Mutating a minibinder against a zinc ribbon protein

A glutamate, set in a loop between two cysteines, was the landmark of this site. It belonged to our target, a C4-type zinc ribbon domain-containing protein from Verrucomicrobiota.

Target sequence: MKVIQRLYELQELELGGAKDSPEAKLRIESIRKETPEPIMGHYDRLLARGKRAVAMVRHGVCTGCRIKLPSGSYAALIRDDDISMCENCGRYLLLSPEEQPEPIQLPAQQVQPPPPPVEQKPKPTRRTAKRKKQVPKEPASVRSES

Starting minibinder, 72 residues: SSMAREVLRMLREILNAPRPSEREAYRLQPYIYYFLGDEPEVRRSFREYRSGRISLREMLRRIIRLFEEELQ

Co-folded model of the target and the binder:
């Protein structure tokens, strides 16, 4: 389940009337623990200002602030690889279901929220050099060397 | 925190690449808002880039400067 969908569910749980049920409390706690602290911190700041933290996007428009997204921002939202945010109001963006071209079960899009910065060394890239991946292909190397 | 310093390091790496990646910069946007605050200057930097008024490098320089001031 993608981060944005968890945030939307969290928002509905925390703003809804059932937030005090044992099931809702467990779900809220689970989502908050799974989500990186910076994402939750910004989410909480929006709620503290009396605003919803997740806004639907319809017809290229952020429904939270009613401002049309730049085309590059909308294209990023359609790709759904990473969490998207409105550059006018700062809300997290959820593409409305009627604008989604496919179900959200595309394998690559569920990998993770943005990579955790701490764990990644700039170039641990064994995969870039040592894999002679193109050996079995009839064309020689479609690849340049590195 | 250490995460904030790691975000700053990643921003510098993106800025100094031969071709800075817009996608890599925007993957850090939630972290930028978390550590710097959802301030008009931060939002303005992103908006000016997407409106074509500044380059990606200039956007990154502005954000990095704000980060350096915050981690002072």
């Amino acid at each position: 389940m993608k981060v944005i969908q968890r945030l939307y569910e969290l928002q509905e749980l925390e703003l809804g009337g059932a937030k005090d049920s044992p099931e809702a409390k467990l779900r809220i706690e689970s989502i908050r623990k799974e989500t990186p602290e910076p994402i939750m911190g910004h989410y909480d700041r929006l709620l503290a200002r009396g605003k919803r933290a997740v806004a639907m996007v319809r017809h290229g428009v952020c429904t939270g602030c009613r401002i049309k997204l730049p085309s590059g921002s909308y294209a990023a939202l359609i790709r759904d690889d990473d969490i998207s945010m409105c550059e006018n109001c700062g809300r997290y963006l959820l593409l409305s279901p009627e604008e989604q071209p496919e179900p959200i079960q595309l394998p690559a899009q569920q990998v993770q929220p943005p990579p955790p910065p701490v764990e990644q060394k700039p170039k641990p890239t064994r995969r870039t050099a040592k894999r002679k991946k193109q050996v079995p292909k009839e064309p020689a190397s479609v690849r340049s060397e590195s | 925190s250490s995460m904030a310093r790691e975000v700053l390091r990643m921003l510098r790496e993106i800025l100094n690449a031969p071709r800075p990646s817009e996608r890599e910069a925007y993957r850090l946007q939630p972290y930028i808002y978390y550590f710097l605050g959802d301030e008009p200057e931060v939002r303005r930097s992103f908006r000016e880039y997407r409106s074509g008024r500044i380059s990606l490098r200039e956007m990154l320089r502005r954000i990095i400067r704000l980060f350096e001031e915050e981690l002072q």

That glutamate was the target's E87. At the start, the binder's third helix met it, while the second helix ran from the target's acidic D81 and D82, past M85, to the helix carrying E37 and H42. Every structure and every effect on binding here was computed, and none was measured. Each trial mutated the running best, initially the starting binder.

1. We began with R27I/R43E. On the binder's second helix, R27 formed a salt bridge with target D82 and touched P115; on the third, R43 hydrogen-bonded to the backbone of target N88. The variant was predicted to bind far more weakly, and it could not be placed reliably. Losing two positive charges beside an acidic surface probably hurt, though the mutations were not separated.

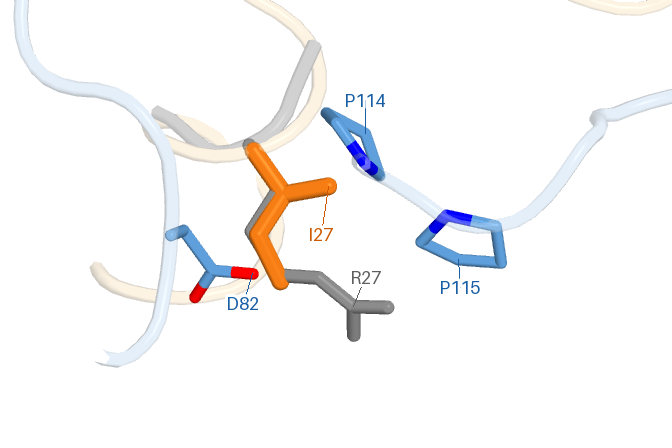
R27I overlaid on the earlier pose near target D82, P114 and P115, with the old side chain gray, the new one orange and target residues blue. Throughout, dashed lines are the polar contacts of just the one model drawn; some don't hold up in repeat predictions, and the text doesn't count them.

2. Y26L/R43E paired the same charge reversal with a change at binder Y26, which lay against target E87 and hydrogen-bonded to it. This was computed to be strongly unfavorable. No dependable complex emerged. Suspicion fell on the shared R43E, but the leucine could have contributed too.

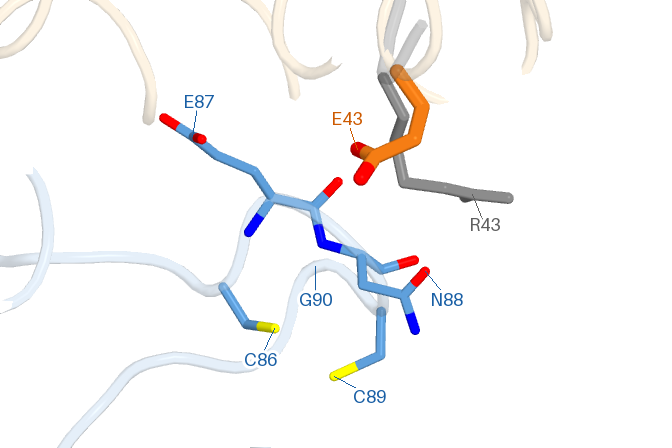
R43E overlaid on the earlier pose beside the target loop from C86 to G90.

3. S2Y took us to the start of the binder's first helix, where the serine had no lasting contact with the target. Predicted binding was much weaker, and the binder's placement became uncertain. The contacts offered no explanation.

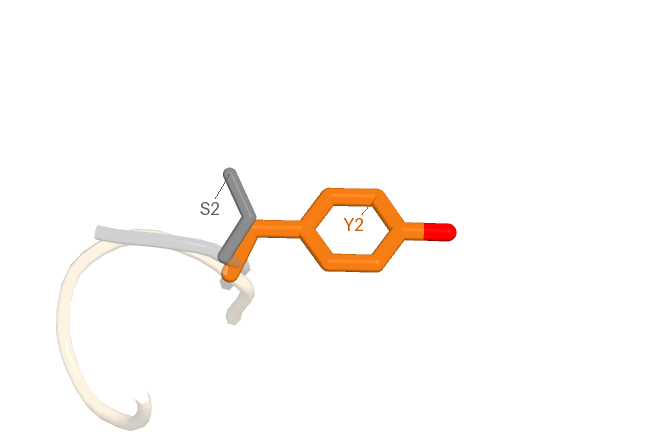
S2Y overlaid on the earlier pose, with no target residue near enough to draw.

4. R27D/Y31F changed the arginine paired with target D82 and a tyrosine resting on target P38 and P114. The pair was computed to be highly unfavorable and gave no trustworthy structure. An aspartate facing D82 may have been repelled, although the missing tyrosine hydroxyl could also have mattered.

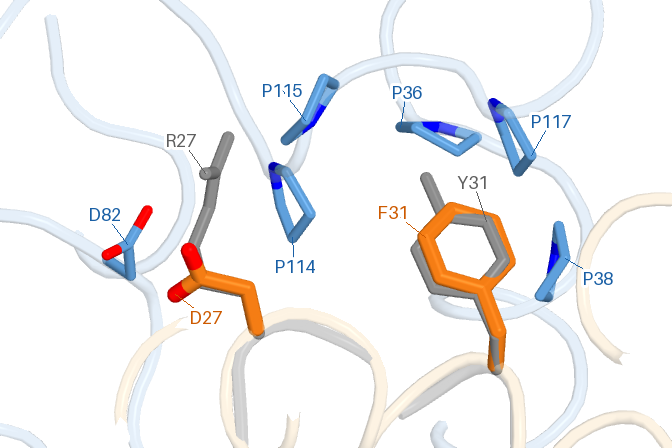
R27D/Y31F overlaid on the earlier pose, with target residues including P38, D82, P114 and P115.

5. F35L replaced a second-helix phenylalanine that made no consistent target contact. The variant was predicted to bind far more tightly and became the running best. The leucine made no such contact either, but the binder shifted: its R43 now packed against target N88, while its R27 stopped packing on target D82 and kept the salt bridge. A smaller hydrophobic side chain may have let the helices settle differently, affecting the interface indirectly.

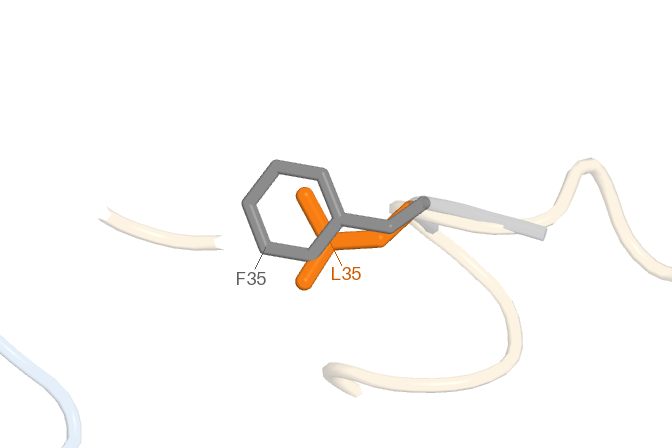
F35L, with the old binder overlaid on the new pose and no target residue near enough to draw.

6. With L35 carried forward, R50Y changed a third-helix arginine lying against target P70, G72 and S73. It was computed to be unfavorable. The tyrosine kept those neighbours, touched target E87 and made a backbone-to-backbone hydrogen bond with G72, while binder Y26 gained contacts with target A76, D82 and S84. Perhaps the extra contacts could not make up for losing a flexible, positive side chain near the target's glutamate.

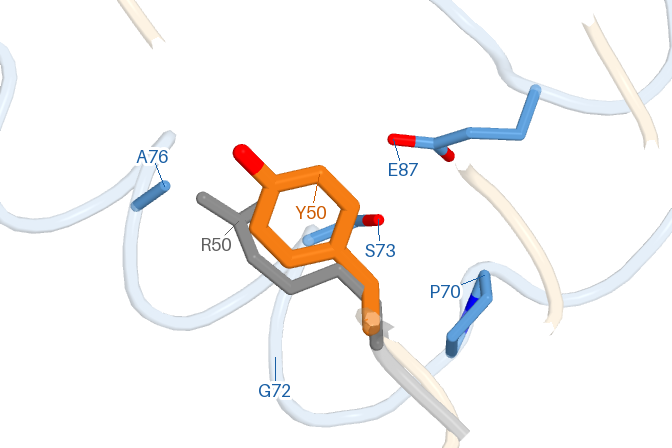
R50Y among target P70, G72, S73, A76 and E87.

7. R27Y/Y34W altered two second-helix positions. Binder R27 paired with target D82, while binder Y34 lay on target E37, P38 and G41, hydrogen-bonding to E37 and, through its backbone, to R45. Binding was predicted to be far weaker, with no reliable arrangement to inspect. The lost salt bridge, the bulkier ring or both could have been responsible.

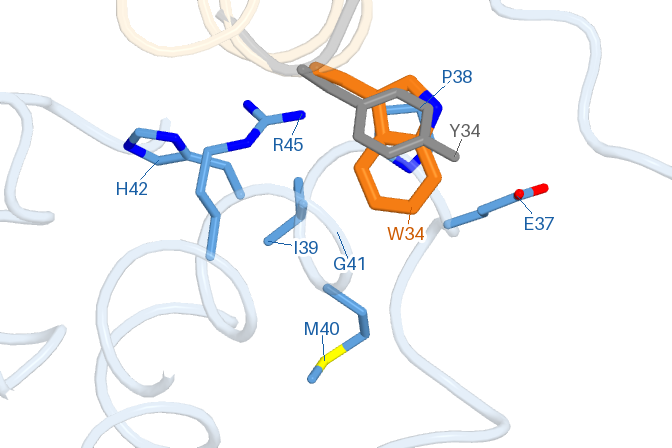
Y34W overlaid on the earlier pose beside target E37 through H42, and R45.

8. M10F/R50Q combined a first-helix methionine, which had no regular target partner, with the arginine beside target P70, G72 and S73. The computed effect was strongly unfavorable, and the binder found no convincing position. Glutamine, like tyrosine, removed the charge at position 50, but the new phenylalanine might equally have disturbed the binder's own packing.

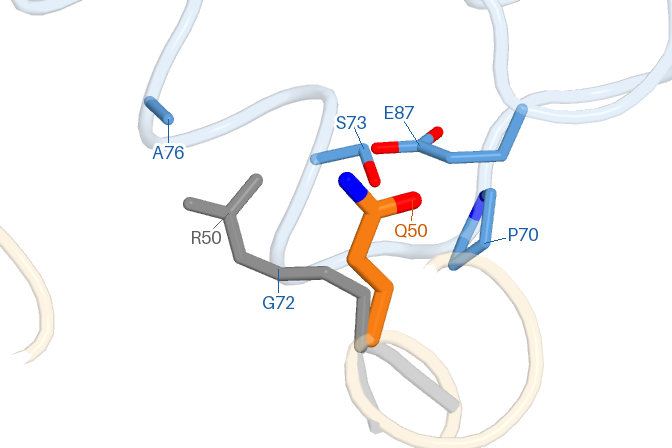
R50Q overlaid on the earlier pose near target P70, G72, S73, A76 and E87.

9. Y49F removed the hydroxyl from a third-helix tyrosine with no sustained target contact. The variant was predicted to bind more weakly. The phenylalanine also stayed off the target, yet the binder moved and its Y33 lost touch with target G90. Any role for the hydroxyl was presumably indirect.

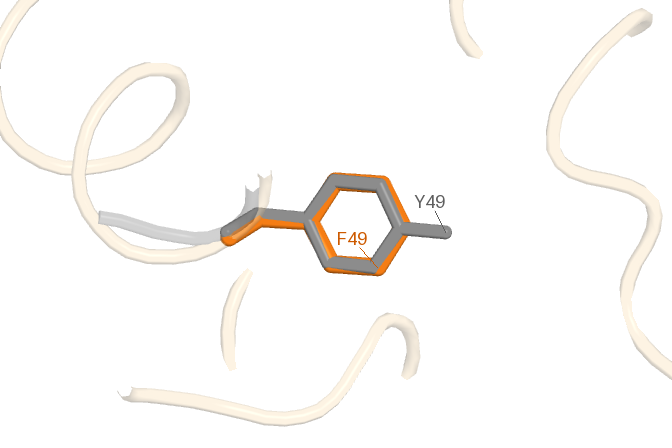
Y49F, with no target residue close enough to show.

10. R50W put tryptophan where the arginine met target P70, G72 and S73. This was computed to be very unfavorable, leaving the complex unresolved. All three replacements at this position were consistent with a preference for arginine's charge and reach, and the large, rigid indole may have been especially hard to accommodate.

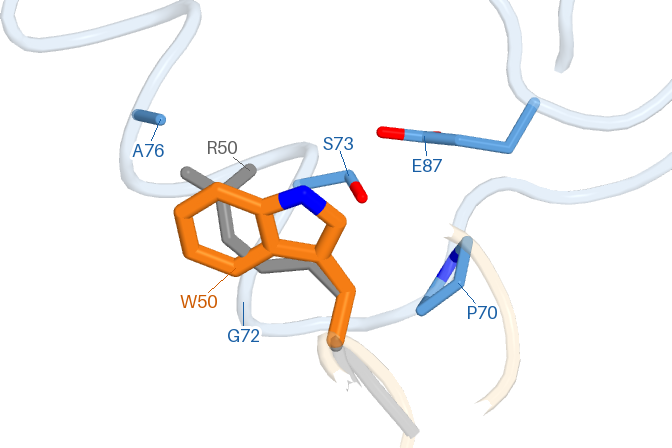
R50W overlaid on the earlier pose beside target P70, G72, S73, A76 and E87.

11. R43E now came alone. In the running best, this arginine lay along target E87, N88 and C89 and hydrogen-bonded to the N88 backbone. The mutant was predicted to bind much more weakly and had no credible placement. Glutamate could not donate that hydrogen bond and was probably repelled by target E87. Here the charge reversal was enough by itself, which left its earlier partners, R27I and Y26L, unjudged.

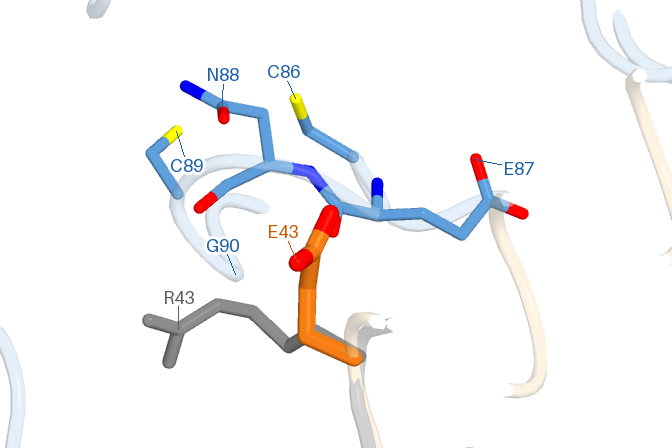
R43E overlaid on the earlier pose against target C86, E87, N88, C89 and G90.

12. I32V/E70A shortened side chains on the binder's second and fourth helices, neither in steady contact with the target. Together they were computed to be favorable, and both joined L35 in the running best. Neither new residue engaged the target, and binder Y33 lost its contact with target G90. The contacts did not explain the gain, and neither mutation could be credited alone.

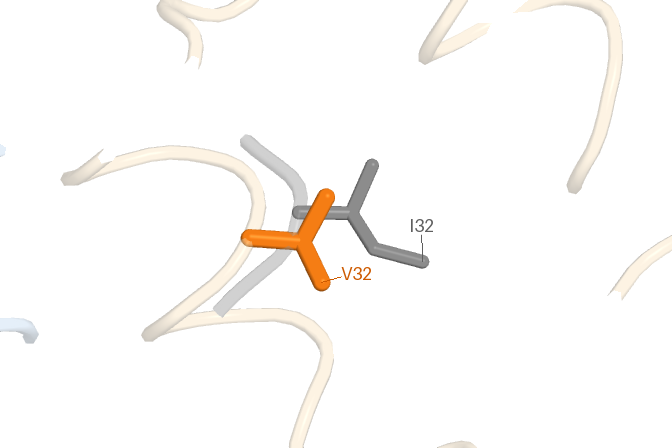
I32V, with no target residue within drawing range.

13. S2Y was tried on this new background, where the serine still had no stable target partner. The variant was predicted to bind far more weakly. The tyrosine found no partner either, and binder P30 lost contact with target I39. The result had now appeared in two backgrounds, though its cause remained unclear.

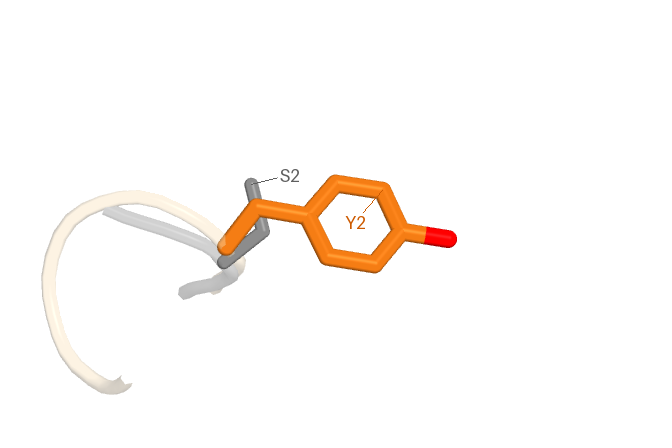
S2Y, with the old binder overlaid on the new pose and no target residue close enough to show.

14. Y33H changed a second-helix tyrosine that rested on target H42 and M85 and made a backbone hydrogen bond to R45. The mutation was computed to be strongly unfavorable. Histidine kept that bond and the M85 contact but lost H42. The binder also shifted, its P30 and R43 no longer packing on target I39 and N88, respectively. The smaller, more polar ring probably filled this space poorly.

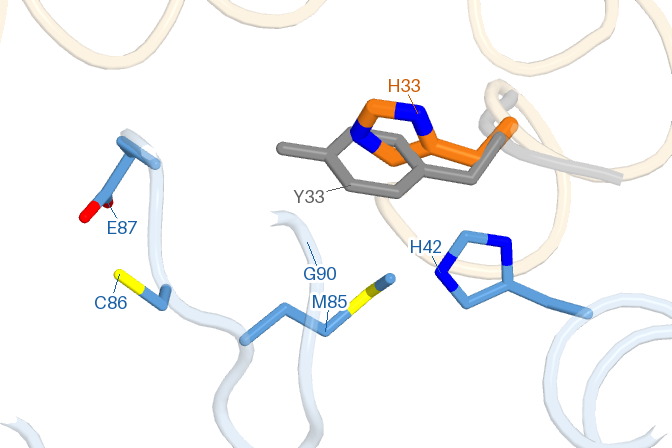
Y33H with target H42, M85, C86, E87 and G90.

15. Y33L put an aliphatic side chain in place of the same tyrosine, against target H42 and M85. Predicted binding was weaker, though the drop was smaller than with histidine. Leucine retained only the M85 contact. Its hydrophobicity may have suited the methionine, but neither substitute reached target H42 as tyrosine had.

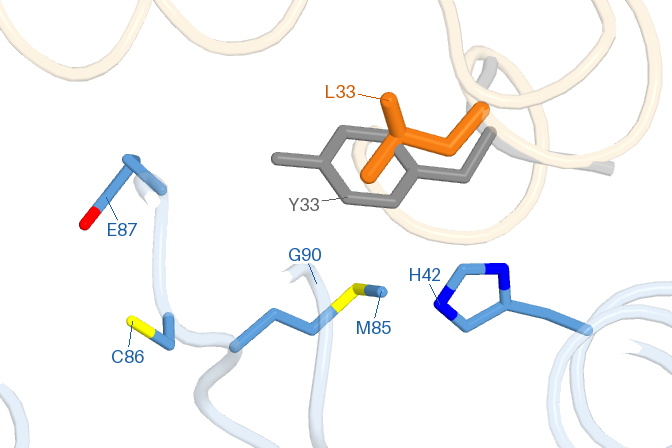
Y33L beside target H42, M85, C86, E87 and G90.

16. Y26F removed the hydroxyl from a second-helix tyrosine that by now only grazed target E87. The variant was predicted to bind more tightly and became the running best. The phenylalanine also just brushed E87, but the binder shifted: its Q29 gained a hydrogen bond to that glutamate, and its R50 a backbone-to-backbone bond with target G72. Dropping an underused hydroxyl may have let the glutamate take a better-placed partner.

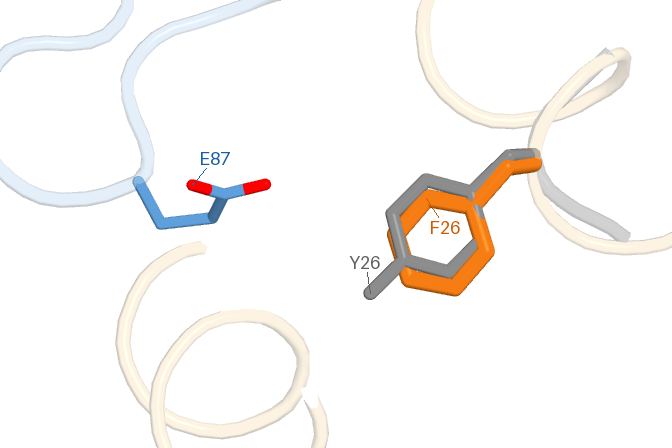
Y26F next to target E87.

17. Y34G removed the side chain that lay on target E37, P38 and G41 and hydrogen-bonded to E37. It was computed to be unfavorable. Glycine kept only the backbone bond to target R45. As the binder moved, its R23, P30 and Y31 gained contacts with target D81, I83 and P36, respectively, while its R50 lost a salt bridge with target E87. The new contacts apparently did not replace the ring, and glycine may also have loosened the helix.

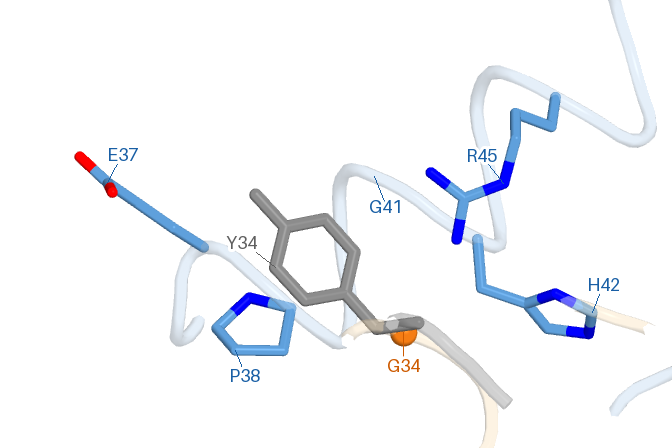
Y34G facing target E37, P38, G41, H42 and R45.

The best design overall came from trial 16 and carried Y26F/I32V/F35L/E70A. It was predicted to bind far more tightly than the start, with a confidently modelled interface.

Final sequence: SSMAREVLRMLREILNAPRPSEREAFRLQPYVYYLLGDEPEVRRSFREYRSGRISLREMLRRIIRLFEEALQ

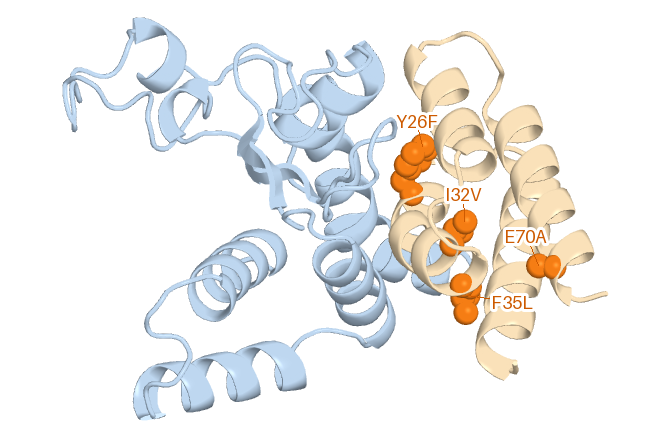
The whole final complex, with the target pale blue, the binder pale orange and side chains that differ from the start as orange spheres.

So what did this target want? The predictions favored tyrosines at binder positions 33 and 34, one spanning target H42 and M85, the other covering target E37, P38 and G41. Around the target's E87 they favored binder arginines at 43, holding the N88 backbone, and at 50, forming a salt bridge. Binder Q29, F46 and R47 also met that glutamate in the final model but were never varied. Binder R23 and R27 paired with target D82, suggesting a use for positive charge there too, although no single mutation tested it.

The predicted gains came from modest trimming at or beyond the edge of the interface: phenylalanine at binder position 26, leucine at 35, and valine at 32 together with alanine at 70. The predictions argued against glutamate at 43, aromatic rings at 50, smaller side chains at 33 or 34 and, even away from the target, tyrosine at 2 or phenylalanine at 49.